# Mutational analysis of a nanobody designed against RsfS

The target is the ribosomal silencing factor RsfS from an unclassified Elusimicrobiota bacterium, one of a family of proteins that keep the two ribosomal subunits from joining. The site spans helices, strands and loops, and mixes aromatic and aliphatic side chains with charged ones.

Target sequence: MAPTFRSLGRALARAASDKKADEVVLLDVRKQSPLVEYMIIATVTSPPHLEAVEDAVRKAGRELRCPALRRARPESDSWRVLDFGGILAHFMTEDARRFYNLEKLYHQARPVSWEEERKKAHA

Starting binder, a 116-residue nanobody: QVQLQESGGGLVQAGGSLRLSCAASGNNFSSYVMGWYRQAPGKEREFVAGINGGRTLYADSVKGRFTISRDNAKNTVYLQMNSLKPEDTAVYYCAAFRLLSGRSYWGQGTQVTVSS

In silico complex, binder last:
């Protein structure tokens, strides 16, 4: 039983946030993109941090039986993209995030809440 | 939908300079994020420089030595490479990215060889 791309996207965004990626957003881009339904954008602080976040997000996809397709695009120490078919997940350093400026390109896209499971009961 | 052709590679002595060009054919050149990547023998392809409108980004290894620029009237991106080092030896690839679609386009590459 495969999750919807919306449900998958929420799980992937949570995985990135749990690995301490910053400014994690999940965007519904179905009206802006002919190829994908959702986009995740997350900020990483270093090449080792990028690797850790990428690995965690790949693992979350595998646990939901939705493994990442073969490759990230493009490959660099400052920008990686994981392709889950209907979802592109972007991991960027802060400088790369400002440089690519994806939020401006998708400014009309609706953000999707992924933090509902992170609402904590007060202890 | 865009085709890219690099030129300007060659053999140069350490400390020298080269200017690479990337001619783009196709429509909407100004809407692409353009970049230069390089691949040395036995190594993975790595990012060198990018240009997006008026914004630029450089790999740490080339900051201060390389300059990316773009001429939208000529549909061309340039990489000015100064103070070249043997470790800059690689095939240099031009890339164009259409971020809204997630599509990328790549040239065939141009060889740069820096000798001692």
């Amino acid at each position: 039983m495969a999750p919807t791309f919306r449900s998958l996207g929420r799980a992937l965004a949570r995985a990135a946030s749990d690995k301490k990626a910053d400014e994690v957003v999940l965007l519904d881009v179905r009206k802006q993109s002919p190829l994908v339904e959702y986009m995740i954008i997350a900020t990483v602080t270093s090449p080792p941090h990028l690797e850790a976040v990428e690995d965690a997000v790949r693992k979350a996809g595998r646990e939901l039986r939705c493994p990442a397709l073969r490759r990230a695009r493009p490959e660099s120490d400052s920008w990686r993209v994981l392709d889950f078919g209907g979802i592109l997940a972007h991991f960027m350093t802060e400088d790369a995030r400002r440089f690519y400026n994806l939020e401006k390109l998708y400014h009309q896209a609706r953000p999707v809440s992924w933090e509902e499971e992170r609402k904590k009961a007060h202890a | 939908q865009v085709q890219l052709q690099e030129s300007g590679g060659g053999l140069v002595q350490a400390g020298g300079s080269l200017r690479l060009s990337c001619a783009a054919s196709g429509n909407n050149f100004s809407s692409y994020v353009m970049g230069w990547y390089r691949q040395a023998p036995g190594k993975e392809r790595e990012f060198v420089a990018g240009i997006n409108g008026g914004r630029t980004l450089y790999a740490d290894s080339v900051k201060g030595r390389f300059t990316i620029s773009r001429d939208n009237a000529k549909n061309t991106v340039y990489l000015q490479m100064n103070s070249l080092k043997p470790e800059d030896t690689a095939v240099y690839y031009c890339a164009a990215f259409r971020l809204l679609s997630g599509r990328s386009y790549w040239g065939q590459g141009t060889q740069v060889t820096v000798s001692s």

All structures, and all judgments of whether a mutation strengthens, weakens or preserves binding, are computed rather than measured. Numbering is sequential along each chain and follows no antibody scheme. Each mutant is made from, and compared with, the best design so far, called the current lead.

## CDR3 and the hydrophobic surface beneath it

The first mutation, G102L, replaces a CDR3 glycine that only grazes target Arg73 and Leu88. Adding it to the binder should make binding tighter. The leucine packs against target Leu35, Trp79 and Leu88, probably burying nonpolar surface that glycine leaves uncovered. This mutant becomes the current lead.

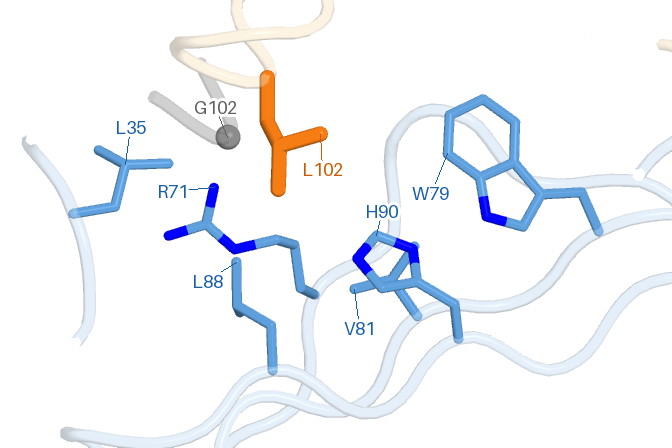
G102L near target Leu35, Trp79 and Leu88, with the old side chain in gray, the new one in orange and target residues in blue. Each close-up shows one of several predicted models, with close polar atoms joined by dashes; the description keeps to bonds found in a majority of the models.

I51V+S101T alters two marginal contacts, those of CDR2 Ile51 with target Phe99 and CDR3 Ser101 with target Leu35. The pair is expected to improve binding. Val51 still only brushes Phe99, Thr101 skims target Pro34 and Leu35, and binder Leu102 loses its packing against target Leu88. These contacts do not explain the gain, and neither mutation can be credited alone. Both are carried forward.

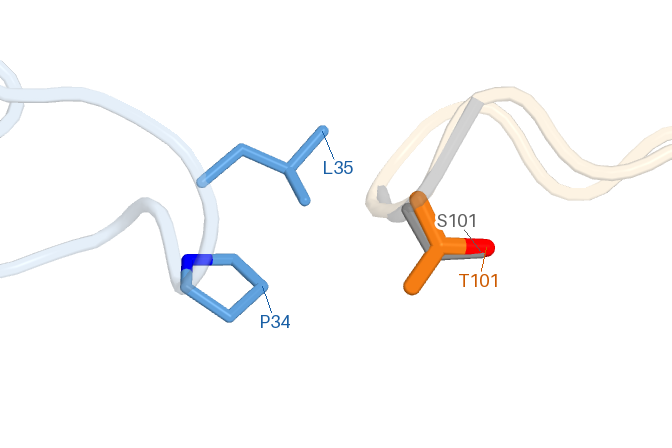
S101T beside target Pro34 and Leu35.

L100P changes a CDR3 leucine that rests against target Pro34 and Tyr106. The mutant is predicted to be strongly affinity-lowering. It has no reliably modelled binding mode. Proline shortens the hydrophobic side chain and constrains the backbone, and either effect could be responsible.

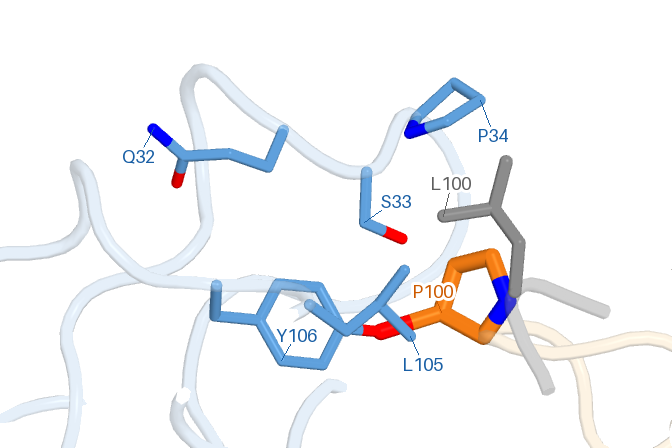
L100P with target Pro34, Leu105 and Tyr106.

Next is L99N, at the neighboring leucine, which contacts target Tyr100 and Leu102. It severely hurts predicted binding. The complex cannot be modelled with confidence, plausibly because a polar amide is costly to bury among these nonpolar groups. The current lead keeps both leucines.

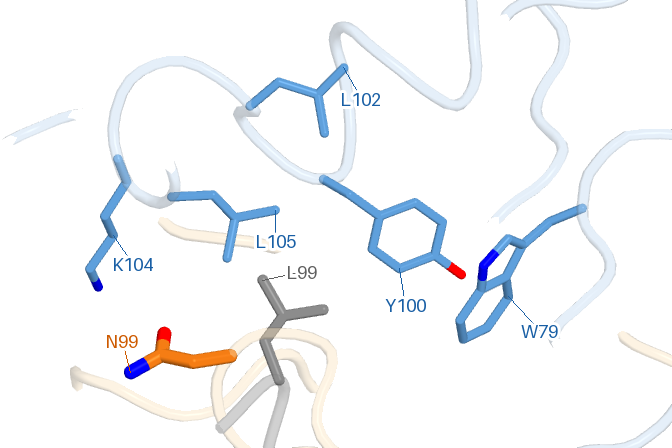
L99N with target Trp79, Tyr100, Leu102 and Leu105.

## CDR2 and the helix bearing target Phe99

G50Y+N52L changes two CDR2 residues. Gly50 lies at the fringe of target Phe99, while Asn52 packs against that residue and hydrogen-bonds to its backbone. According to the prediction, the pair makes the binder far worse at holding the target, and its placement becomes uncertain. A leucine side chain cannot form the hydrogen bond and tyrosine may crowd the interface, but the two effects are not separated.

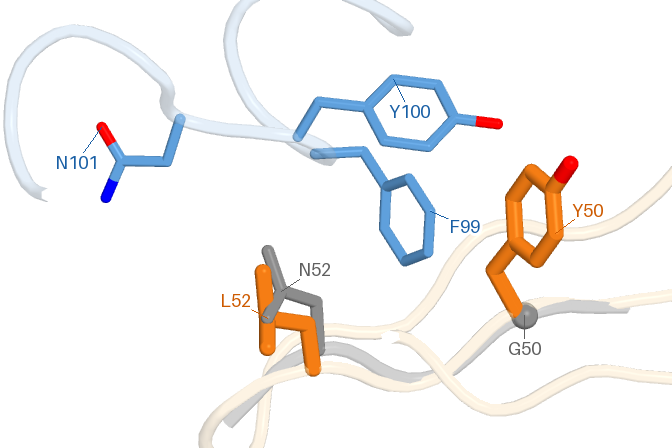
G50Y+N52L, overlaid on the current lead's pose, with target Phe99, Tyr100 and Asn101.

In L57Y+T101N, the original Leu57 lies against target Asp95 and Phe99, and Thr101 lightly touches target Pro34 and Leu35. Adding these mutations should make binding much weaker. No dependable structure emerges. Tyrosine may be too bulky for the space beside the helix, although this mutant cannot show which mutation is at fault.

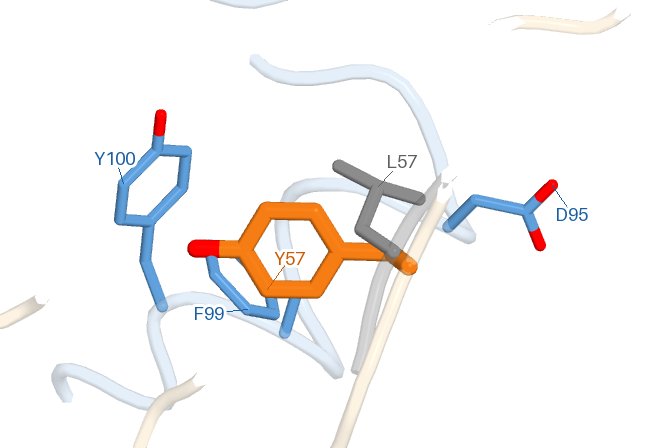
L57Y, overlaid on the current lead's pose, with target Asp95, Phe99 and Tyr100.

T56R replaces a CDR2 threonine in glancing contact with target Phe99. It is expected to leave binding about as it is. Arginine makes the same slight contact, which suggests that its length and charge are accommodated in solvent. The current lead retains Thr56.

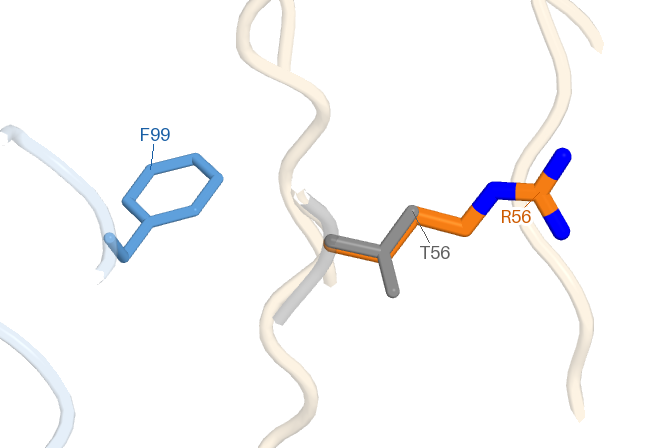
T56R near target Phe99.

## CDR3 around target Trp79

L99F+L100E replaces binder Leu99, which meets target Tyr100 and Leu102, and binder Leu100, which meets target Pro34 and Tyr106. The computation classes this mutant as strongly affinity-lowering. The new phenylalanine keeps its predecessor's partners and adds target Trp79 and His90, whereas the glutamate packs only against target Leu105. Binder Leu102 also shifts from target Trp79 to Leu88. A charge on a nonpolar patch, or displacement of that leucine by the larger ring, may outweigh the added contacts.

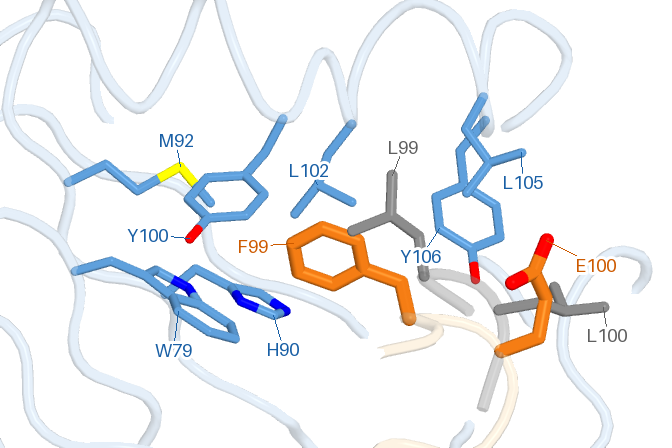
L99F+L100E with target Trp79, His90, Tyr100, Leu102, Leu105 and Tyr106.

F97S removes a CDR3 ring that leans on target Trp79. It makes little difference to predicted binding. Serine has no persistent contact with the target, so the ring appears to contribute little on balance. The mutation is not adopted.

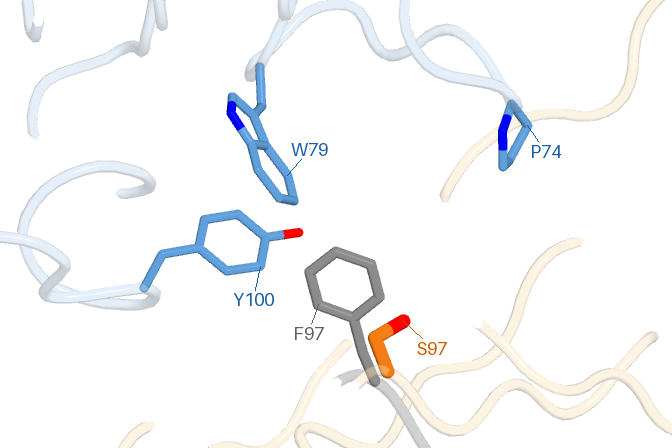
F97S with target Pro74, Trp79 and Tyr100.

## The CDR loops along the helical face

N52Q+L100Y alters both the asparagine bonded to the backbone of target Phe99 and the leucine against target Pro34 and Tyr106. The prediction makes this binder far worse at holding the target and gives it no trustworthy orientation. Glutamine may carry the amide too far for the hydrogen bond, and tyrosine may not fit the leucine's space.

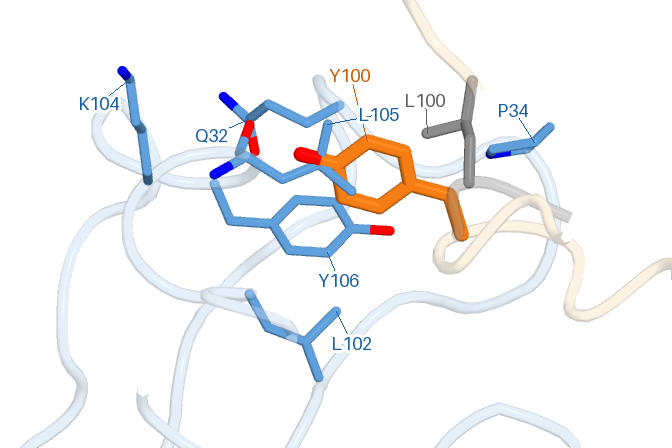
L100Y, overlaid on the current lead's pose, with target Pro34, Leu105 and Tyr106.

N52V+L100M changes the same two residues, facing the same target partners. Adding the pair should make binding much weaker. The bound arrangement is again uncertain. Methionine is a fairly conservative replacement, so valine's lack of a hydrogen-bonding side chain is a plausible cause, though it is not isolated here.

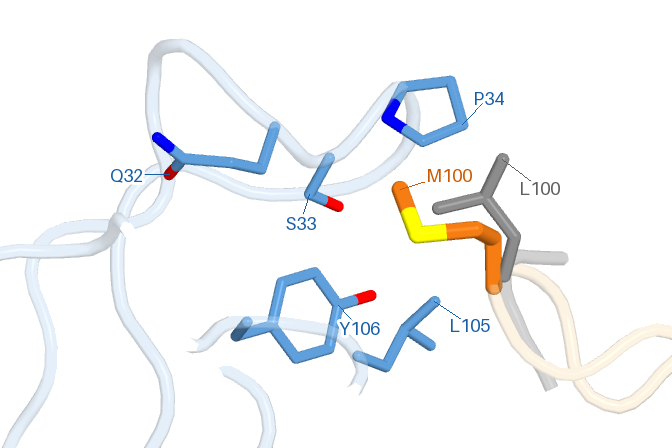
L100M, overlaid on the current lead's pose, with target Pro34, Leu105 and Tyr106.

G50R+R55E replaces binder Gly50, at the edge of target Phe99, and binder Arg55, which lies against Phe99 and hydrogen-bonds to the backbone of target Arg98. The pair is expected to weaken binding greatly. No convincing complex is obtained. Glutamate cannot donate a hydrogen bond as arginine does, and position 50 may lack room for a large side chain.

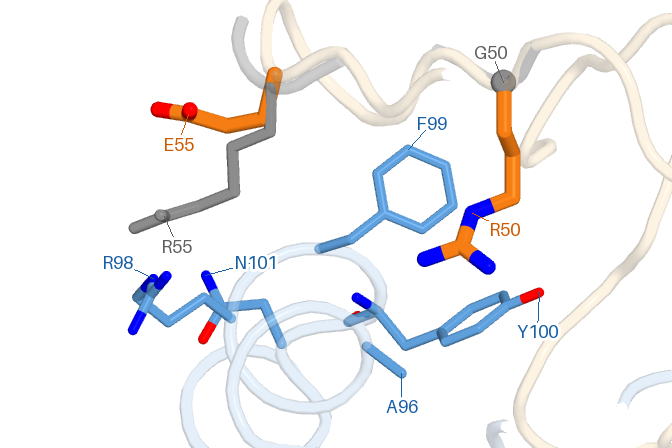
G50R+R55E, overlaid on the current lead's pose, with target Ala96, Arg98 and Phe99.

N52G on its own removes the side chain that packs against target Phe99 and bonds to its backbone. The mutant is predicted to be strongly affinity-lowering and cannot be positioned reliably. This isolates the importance of binder Asn52. The leucine, glutamine and valine double mutants are likewise consistent with a need for a short amide here.

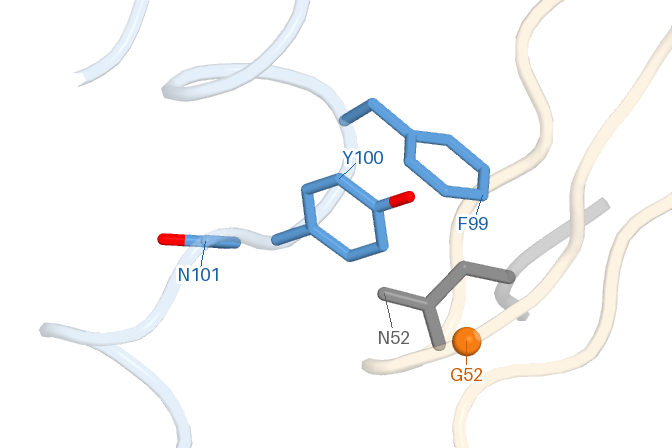
N52G with target Phe99, Tyr100 and Asn101.

R55K+T101K puts lysines in place of binder Arg55, which engages target Arg98 and Phe99, and binder Thr101, which skims target Pro34 and Leu35. It substantially hurts predicted binding. Lys55 preserves the arginine's hydrogen bond and packing, and Lys101 just reaches Leu35, but CDR3 contacts rearrange. Binder Phe97 and Leu102 leave target Trp79, and binder Leu100 leaves target Pro34, while binder Leu99 and Leu102 pick up target Leu105 and Leu88, respectively. Binder Glu44 also nears the like-charged target Glu75. The lost packing may account for the decline, but cannot be assigned to either lysine.

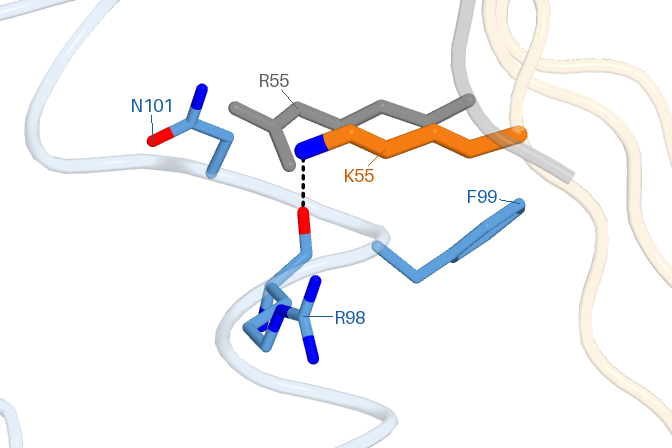
R55K with target Arg98, Phe99 and Asn101.

V33W+R55Q changes CDR1 Val33, seated against target Phe99 and Tyr100, together with the arginine that contacts target Arg98 and Phe99. According to the prediction, the binder becomes far worse at holding the target. Its position is poorly defined. Tryptophan may overfill the valine's space, and glutamine may fall short of the target backbone.

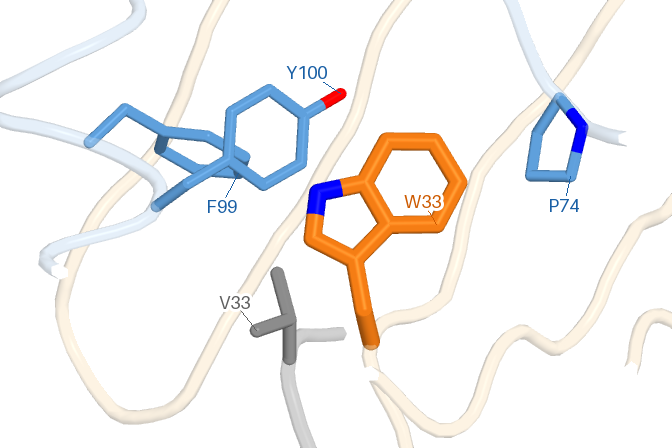
V33W with target Pro74, Phe99 and Tyr100.

L57Y now appears alone, replacing the leucine against target Asp95 and Phe99. Adding it should make binding much weaker. As in the earlier double mutant, no credible binding mode is found. The tyrosine is therefore sufficient for the predicted loss without T101N, probably because its ring fits poorly against the helix. None of the mutants in this section displaces the current lead.

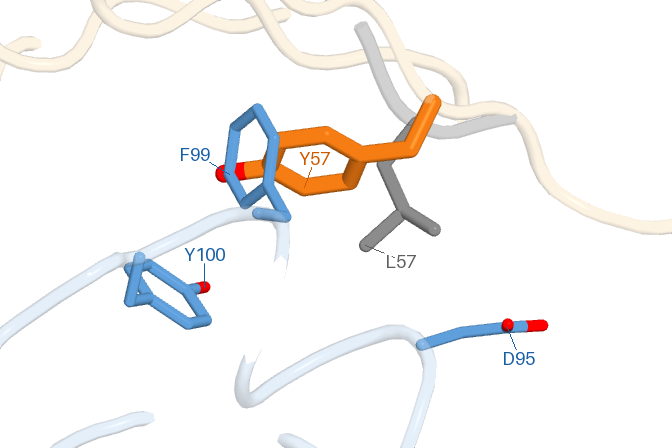
L57Y alone, overlaid on the current lead's pose, with target Asp95, Phe99 and Tyr100.

## The flanks of CDR3 and the neighboring loops

F97L+S104D replaces binder Phe97, which rests on target Trp79, and binder Ser104, which has no lasting target contact. The pair is expected to improve binding greatly. Leu97 packs against target Arg73 and Trp79, and Asp104 forms a salt bridge with Arg73. In the binder framework, Tyr37 gains a hydrogen bond to the same arginine and Arg45 gains a backbone-to-backbone hydrogen bond with target Glu75, although Glu44 comes close to that like charge. Surrounding Arg73 with complementary groups probably underlies the gain, but neither mutation is tested alone. Both enter the current lead.

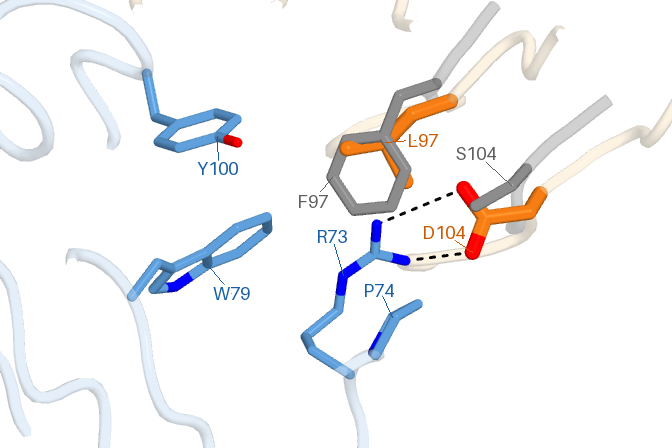
F97L+S104D with target Arg73, Pro74, Trp79 and Tyr100.

V33L+L57W enlarges binder Val33, which contacts target Phe99 and Tyr100, and binder Leu57, which now contacts both of these as well as target Asp95 and Ala96. The mutant is computed to be strongly affinity-lowering. The binder docks differently, with Leu33 on target Leu35 and Trp57 on target Phe5, Glu37, Gly85 and Gly86. The original arrangement apparently cannot accommodate the added bulk at one or both positions.

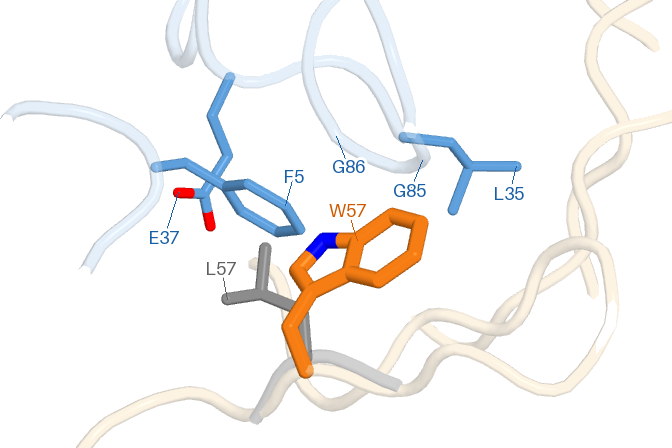
L57W with target Phe5, Glu37, Gly85 and Gly86, with the current lead overlaid on the mutant's pose.

T101Q lengthens the CDR3 residue that brushes target Pro34 and Leu35. It leaves predicted binding essentially unchanged. Glutamine touches the same residues just as lightly, as befits a peripheral position, and binder Leu102 gains a contact with target Arg73 without evident benefit. The current lead keeps Thr101.

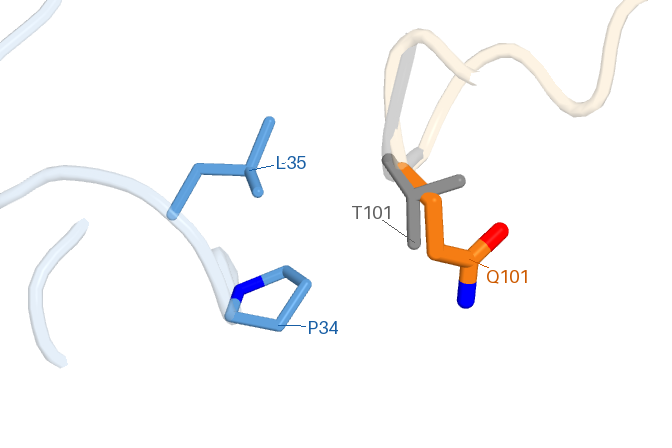
T101Q beside target Pro34 and Leu35.

## The complete interface

The best design overall is I51V+F97L+S101T+G102L+S104D. Its predicted binding is far better than that of the starting nanobody, and its interface is modelled with confidence.

Final binder sequence: QVQLQESGGGLVQAGGSLRLSCAASGNNFSSYVMGWYRQAPGKEREFVAGVNGGRTLYADSVKGRFTISRDNAKNTVYLQMNSLKPEDTAVYYCAALRLLTLRDYWGQGTQVTVSS

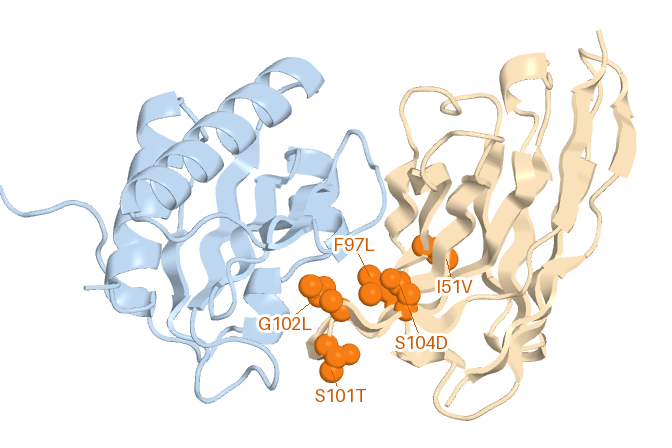
The final complex, with the target in pale blue, the binder in pale orange and side chains that differ from the start as orange spheres.

Around target Phe99 and Tyr100, the predictions favor a close fit from binder Val33, Asn52 and Leu57. The evidence is most direct for a short, hydrogen-bonding amide at position 52 and for an aliphatic rather than aromatic side chain at 57. Keeping Val33, Gly50 and Arg55 is also favored, although these are changed only in double mutants.

On the hydrophobic surface that includes target Pro34, Trp79, Leu102, Leu105 and Tyr106, the predictions favor leucines at binder positions 99, 100 and 102. At target Arg73 they favor binder Leu97 together with an acidic Asp104, supported by framework Tyr37 and by framework contacts along target Pro74 to Asp77. Binder Val51 and Thr101 are favored as a pair, for reasons the contacts do not reveal.

The periphery appears more permissive, accepting arginine at binder position 56 and glutamine at 101. The predictions argue against replacing binder Asn52, adding bulk opposite target Phe99, and placing polar, charged or proline residues at binder positions 99 and 100.